# Substitutions in a minibinder against a YceI-like protein

The target is a bacterial lipid/polyisoprenoid-binding YceI-like domain-containing protein.

Target sequence: MKKLFLLITVSILWSLTSLSQEKLNINIQKSTIKWIGEYTFYFGGHNGFINFKEGYFIKQNTVITGGEFIIDMNSITNTDIEEQKGKDGLVDHLKNEDFFDVKKYPLGKLVITKVEYVDKTNARLEANLTLKGITKPINFRAEFNYQEKELQTRFKIDRKRWNVNYESKFKDGAISDAIGFEVSIKL

Starting minibinder: EEILLIDSQIERLQEAVASGEAVATPDIEEDSFYWDPAEDQPRHRITLGGVTYRLRDRRLRRL

Predicted structure:
């Protein structure tokens, strides 16, 4: 009886200490996603921003081990086109069925599946990215700034993996299948 | 062997991709952390006639 009680008590206490897990909600207004389009054969391309809708990191003990982020695909903007009609035209195309199809798929999602630290502030992240209802694994390097409560990363994707199949006309400089992202996430 | 392409060769390659004679795909590095379109040139794989090349900054290299 006493030995069984001791084993149960130790197991409960050990379980409580192993449940040090915390969700750290991101600051939507201070966090940014810059999208970067490019041409296949020439330097340049269009760029703009997308907003997070919500997101959080998972902290276990003293380190980040995961996270989940929801992306508002309706928030897409363009920054480099000066003429408003052209700017609006590009944004409308990015939202159309032949690109992100935002009416049907208003939300993107990224779920961190693994965090491999290189040192205190640098890690390789594995994640599942959902765009247009299609989930594919990606990986990228990230830098954590714990003093500034910020994660920074830059990576590219091949948009064709998510059936983002828009093909530009020959005269438009042959838009690359690559989309770059420059991301800053603040708490 | 790396070949520097002139404008007419770039245009012919672009036409080949538009027609489907060649296929261009992004050459994405797994662990790229820093990418700056103002300081770095796009990198692509071009497959033409069953041969794959790397295209970067007007330079074509058979892989």
């Amino acid at each position: 009886m006493k030995k069984l009680f001791l084993l149960i008590t130790v197991s409960i206490l050990w379980s409580l200490t192993s449940l040090s897990q915390e969700k750290l909600n991101i600051n939507i207004q201070k966090s940014t996603i810059k999208w970067i389009g490019e041409y296949t054969f020439y330097f340049g391309g269009h760029n703009g921003f997308i907003n997070f809708k919500e997101g959080y990191f998972i902290k276990q003990n003293t380190v980040i081990t995961g996270g989940e982020f929801i992306i508002d695909m309706n928030s897409i903007t363009n920054t480099d086109i000066e003429e408003q009609k052209g700017k609006d035209g590009l944004v409308d195309h990015l939202k159309n069925e032949d690109f992100f199809d935002v009416k049907k798929y208003p939300l993107g999602k990224l779920v961190i599946t693994k965090v491999e630290y290189v040192d205190k502030t640098n890690a390789r992240l594995e994640a599942n990215l959902t765009l247009k209802g299609i989930t594919k694994p990606i990986n990228f390097r990230a830098e954590f700034n714990y003093q500034e409560k910020e994660l920074q990363t830059r990576f590219k994707i091949d948009r064709k993996r998510w059936n983002v199949n828009y093909e530009s006309k020959f005269k438009d400089g042959a838009i690359s299948d690559a989309i770059g992202f420059e991301v800053s996430i603040k708490l | 062997e790396e070949i520097l392409l002139i404008d007419s060769q770039i245009e012919r390659l672009q036409e080949a991709v538009a027609s489907g004679e060649a296929v261009a795909t992004p050459d994405i590095e797994e662990d790229s952390f820093y990418w700056d379109p103002a300081e770095d040139q796009p990198r692509h794989r071009i497959t033409l006639g069953g041969v794959t090349y790397r295209l970067r900054d007007r330079r074509l290299r058979r892989l």

All structures and outcomes here are computational predictions, not experimental measurements.

## 1. D40E + I46Y

Binder loop residue D40 grazes target F43, and binder I46, in the second strand, grazes target F41. Together the substitutions bring a large predicted loss. The variant cannot be placed reliably on the target, and such faint original contacts do not explain why.

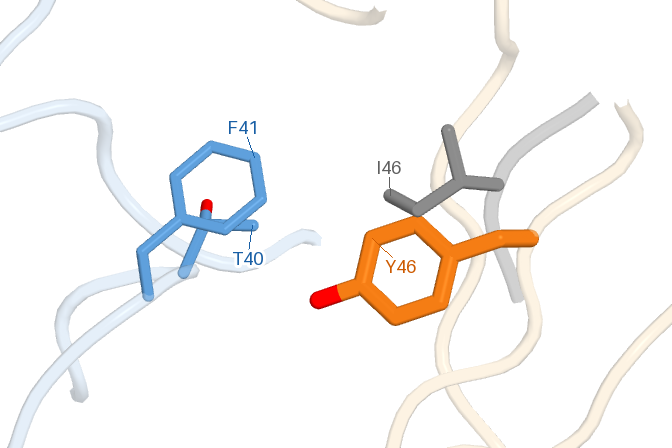
Binder I46Y near target T40 and F41, with the old side chain gray, the new one orange and target residues blue. Each close-up shows one of several predicted models, with close polar atoms joined by dashes; a bond that most other predictions lack is treated as absent in the text.

## 2. L13N + E15R

In the binder's first helix, L13 rests against target F41, while E15 has no lasting partner. Predicted affinity decreases sharply, and the binding mode becomes uncertain. Polar asparagine probably suits an aromatic neighbor less well than leucine, though the charge reversal may also contribute.

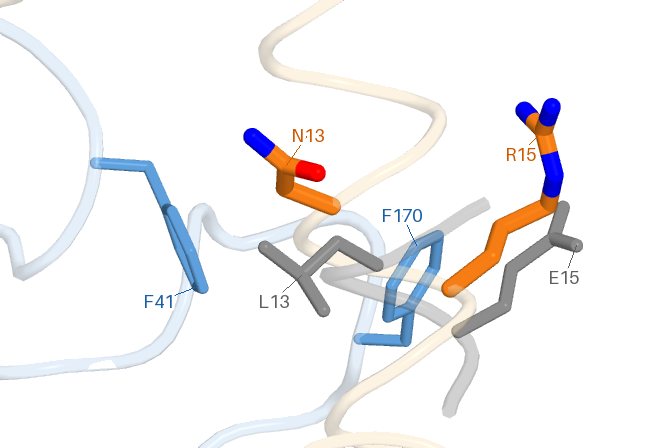
Binder L13N + E15R with target F41 and F170.

## 3. A24V + Y34M

Binder A24, in the first strand, brushes target T40 and D177; binder loop residue Y34 brushes target E143 and R154. The variant ranks about level with the starting design, which remains the parent sequence. V24 keeps the same faint contacts, M34 makes no consistent ones, and binder V17 leaves target F41. Both substituted positions seem peripheral.

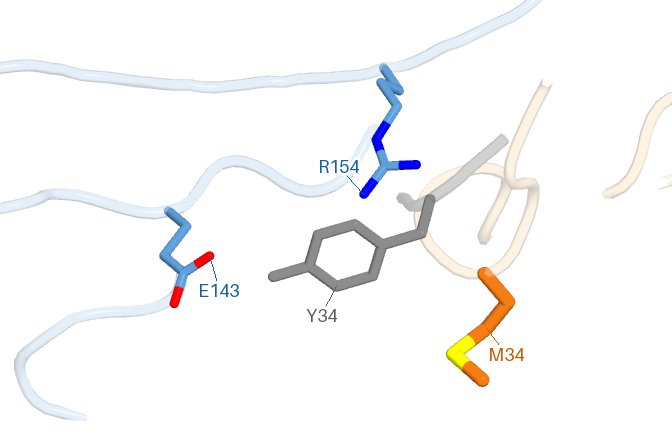
Binder Y34M near target E143 and R154.

## 4. I28V + D36I

Both positions lie in a binder loop, where I28 sits against target K156, I157 and D158, and D36 just reaches target R154. The variant is predicted to bind worse and has no dependable placement. Valine may cover too little of the target strand, or losing an acid near arginine may be costly.

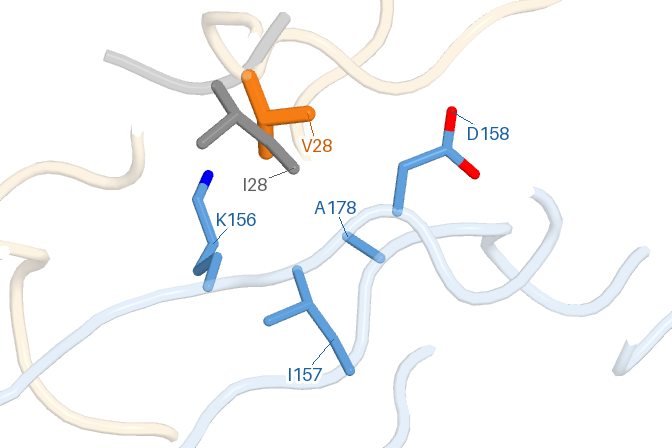
Binder I28V with target K156, I157, D158 and A178.

## 5. F33L + Q41R

Binder loop residues F33 and Q41 lie against target R141 and F43, respectively. The pair is expected to hurt binding. With the complex unresolved, one can only suggest that leucine lacks the flat aromatic face that arginine favors, or that the added positive charge fits poorly.

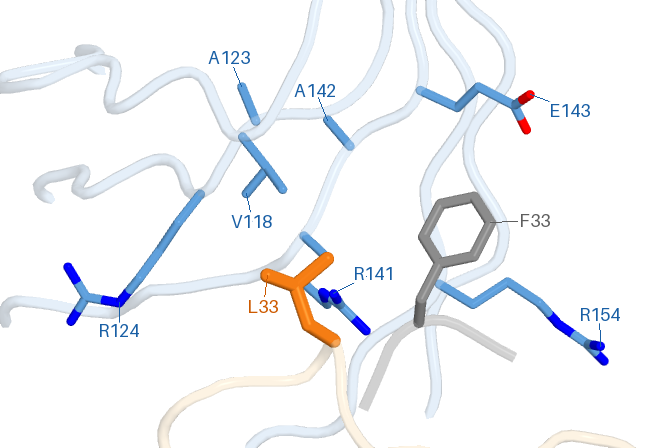
Binder F33L, overlaid on the parent's pose, with surrounding target residues including R124, R141, E143 and R154.

## 6. Q14E + P42T

Binder Q14, in the first helix, contacts target F41 and Y42, hydrogen-bonding to the latter. Binder loop residue P42 leans on target E38 and F43. The result is a large predicted gain, and this variant becomes the parent sequence.

E14 keeps the glutamine's contacts, reaches target F170 and G173, and hydrogen-bonds to the backbone of target A174. T42 hydrogen-bonds to target E38 and K156, and makes a backbone hydrogen bond with E38. Unlike proline, threonine offers both a hydroxyl and a backbone NH. Either set of new bonds could underlie the gain.

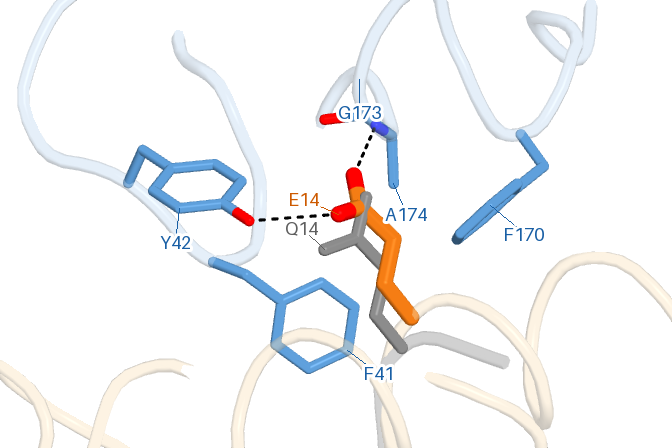
Binder Q14E with target F41, Y42, F170, G173 and A174.

## 7. I28Y + E29Q

In the new parent's loop, I28 lies against target K156 and I157, and E29 forms a salt bridge with K156. The variant ranks far worse. Neither replacement holds on to the target. Binder D31 and S32 find new partners, but binder F33, W35 and P37 lose interactions, suggesting that the loop shifts once its hydrophobic contact and charge pair are gone.

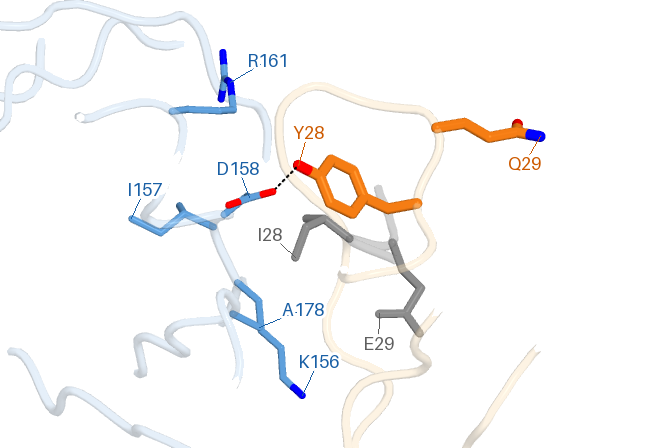
Binder I28Y + E29Q with target K156, I157, D158, R161 and A178.

## 8. A18I + T42N

Binder helix residue A18 touches target F170, and binder T42 hydrogen-bonds to target E38 and K156. Predicted affinity decreases, so the parent sequence stands. I18 spreads across more target surface, from S168 to A174. N42 retains the backbone bond with E38 but redirects its other bonds to the backbone of target Y39, T40 and Y42. Threonine's partners may matter more than this added contact, or isoleucine may crowd the helix.

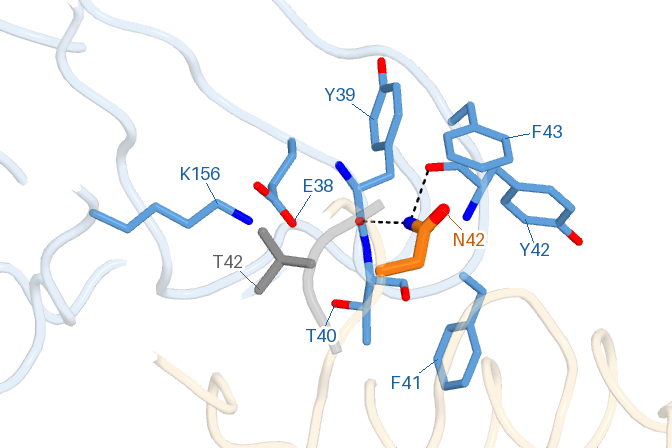
Binder T42N with target E38 through F43 and K156.

## 9. E11L + E15R

On the binder's first helix, E11 skims target Y42 and F170, and E15 now rests on F170. The outcome is a predicted loss. L11 finds no regular partner, R15 still meets F170, and farther away binder W35 and P37 both leave target I36. E15R has now appeared in two poorer variants, hinting that positive charge is unwelcome here, though it is never tested alone.

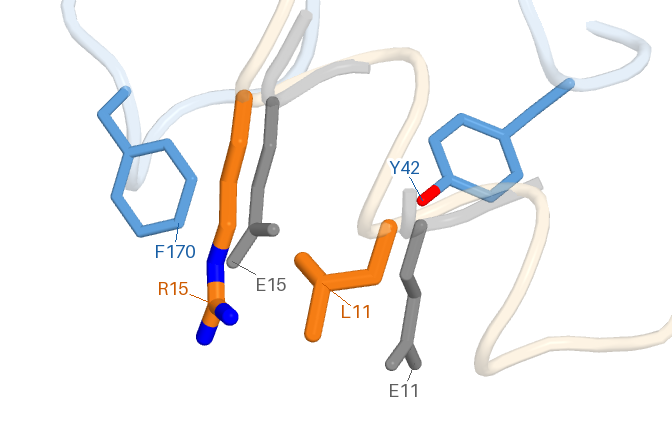
Binder E11L + E15R near target Y42 and F170.

## 10. I10Y + I28T

Binder I10, in the first helix, nestles against target F41 and Y42, while binder I28 covers target K156 and I157. This variant is predicted to bind much worse. Y10 keeps F41 and hydrogen-bonds to its backbone but gives up Y42, and T28 disengages. Binder E14 also loses its bond to target A174. Valine, tyrosine and threonine at 28 all accompany losses, suggesting that isoleucine's size and hydrophobicity both matter, although each comes with a second substitution.

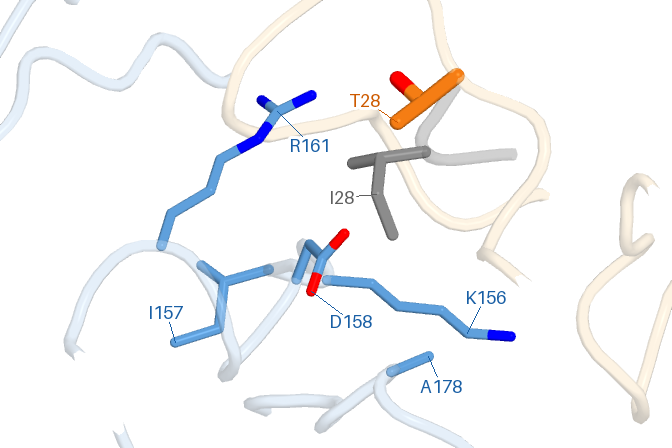
Binder I28T with target K156, I157, D158, R161 and A178.

## 11. E14A + I46W

Binder E14 links target F41 and Y42 with the F170 region and hydrogen-bonds to Y42 and A174; binder I46 now lies against F41. These substitutions are expected to hurt. A14 still touches F41 and F170 but loses the hydrogen bonds, while W46 reaches no new partner. Binder I10, V17 and A18 also shed contacts, so the glutamate may help seat the whole helix.

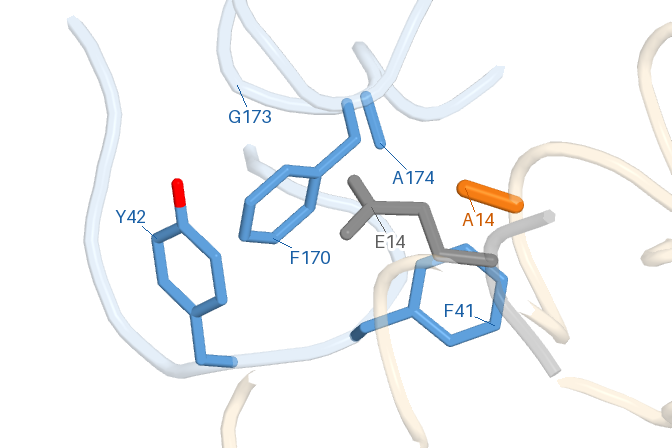
Binder E14A with target F41, Y42, F170, G173 and A174.

## 12. E30H + Q41Y

Binder loop residue E30 forms a salt bridge with target R124, and binder Q41 hydrogen-bonds to the backbone of target T40 and Y42. A large predicted loss follows. H30 only grazes target N139, and Y41 trades the hydrogen bonds for contact with target F43. Aromatic contact seems a poor replacement for these specific polar interactions.

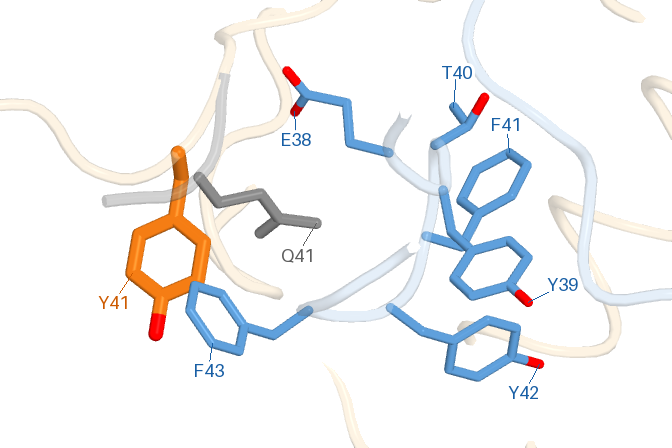
Binder Q41Y with target E38 through F43.

## 13. E15T + S32Y

Binder helix residue E15 touches target F170, and binder loop residue S32 touches target F155 and K156. Predicted affinity is essentially unchanged, and the parent sequence is retained. T15 withdraws from the target, while Y32 adds target R154 as binder W35 loses its packing there. Both positions may be tolerant, or their effects may cancel.

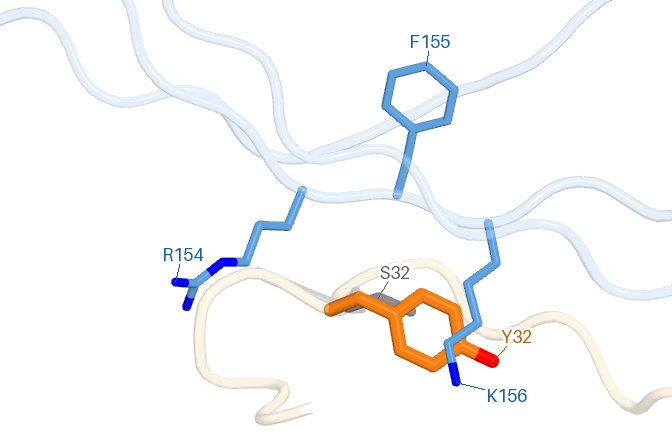
Binder S32Y with target R154, F155 and K156.

## 14. P26A + E30R

Binder P26, in the first strand, fits against target D158, D177 and A178, and binder E30 pairs with target R124. The variant ranks far worse, with no trustworthy binding mode. Arginine would be expected to repel R124, and both replacements of E30 accompany large losses. Removing proline's rigid ring may add to the cost.

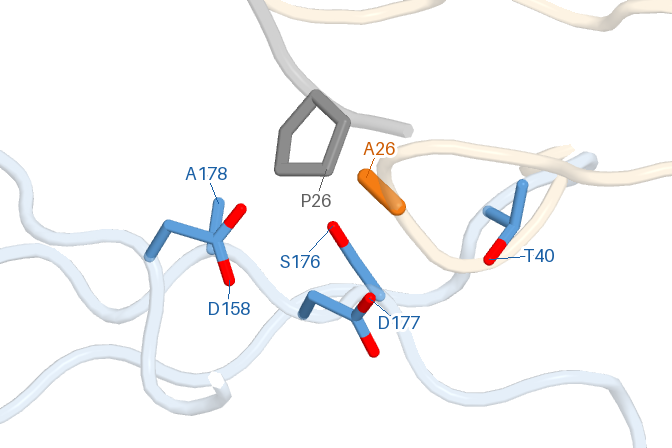
Binder P26A, overlaid on the parent's pose, with target T40, D158, S176, D177 and A178.

## 15. Y34D + L55F

Binder loop residue Y34 lightly contacts target R141 and R154, and binder L55, in the third strand, rests on target F41. The variant is predicted to bind better, and both substitutions are kept. The new residues have the same partners as the old, and binder E14 loses its hydrogen bond to target Y42, so contacts alone do not explain the gain. Aspartate may complement the nearby arginines, or phenylalanine may fit F41 more closely.

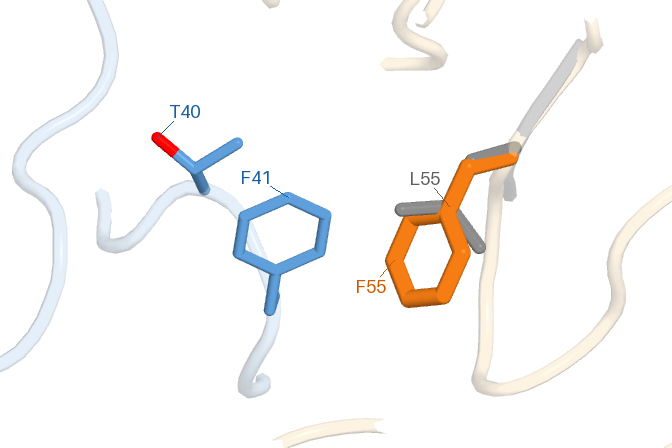
Binder L55F near target T40 and F41.

## What the predictions favor

The best design carries Q14E + Y34D + P42T + L55F. It is predicted to bind far better than the starting design, with a confidently modelled interface.

Final minibinder: EEILLIDSQIERLEEAVASGEAVATPDIEEDSFDWDPAEDQTRHRITLGGVTYRFRDRRLRRL

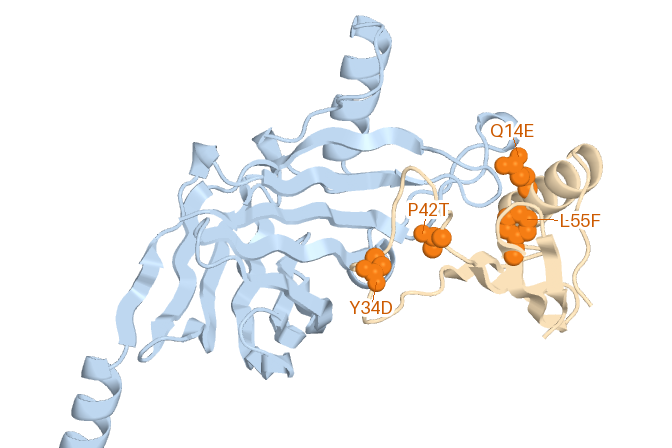
The final complex, with the target pale blue, the binder pale orange and side chains that differ from the start as orange spheres.

Because substitutions come in pairs, individual preferences remain inferences. Around target F41 and Y42, the predictions favor a hydrophobic cluster of binder I10, L13, V17, I46 and F55, with E14 reaching the backbone of target A174 and a small A18 beside target F170.

Along the target's strands, they favor binder proline at 26, isoleucine at 28, and aromatics at 33 and 35, against target R141 and R154. Acidic residues suit this basic surface: binder E30 pairs with target R124, and binder D31 with R141. Binder Q41 and T42 supply hydrogen bonds, glutamine to the backbone of target Y42 and threonine to target E38 and K156.

The predictions discourage replacing binder I28, removing or reversing the charge of E30, introducing arginine at 15, making position 13 polar, and exchanging the hydrogen-bonding side chains at 14, 41 and 42 for those tried here. Binder positions 24, 32 and 34 appear the most forgiving.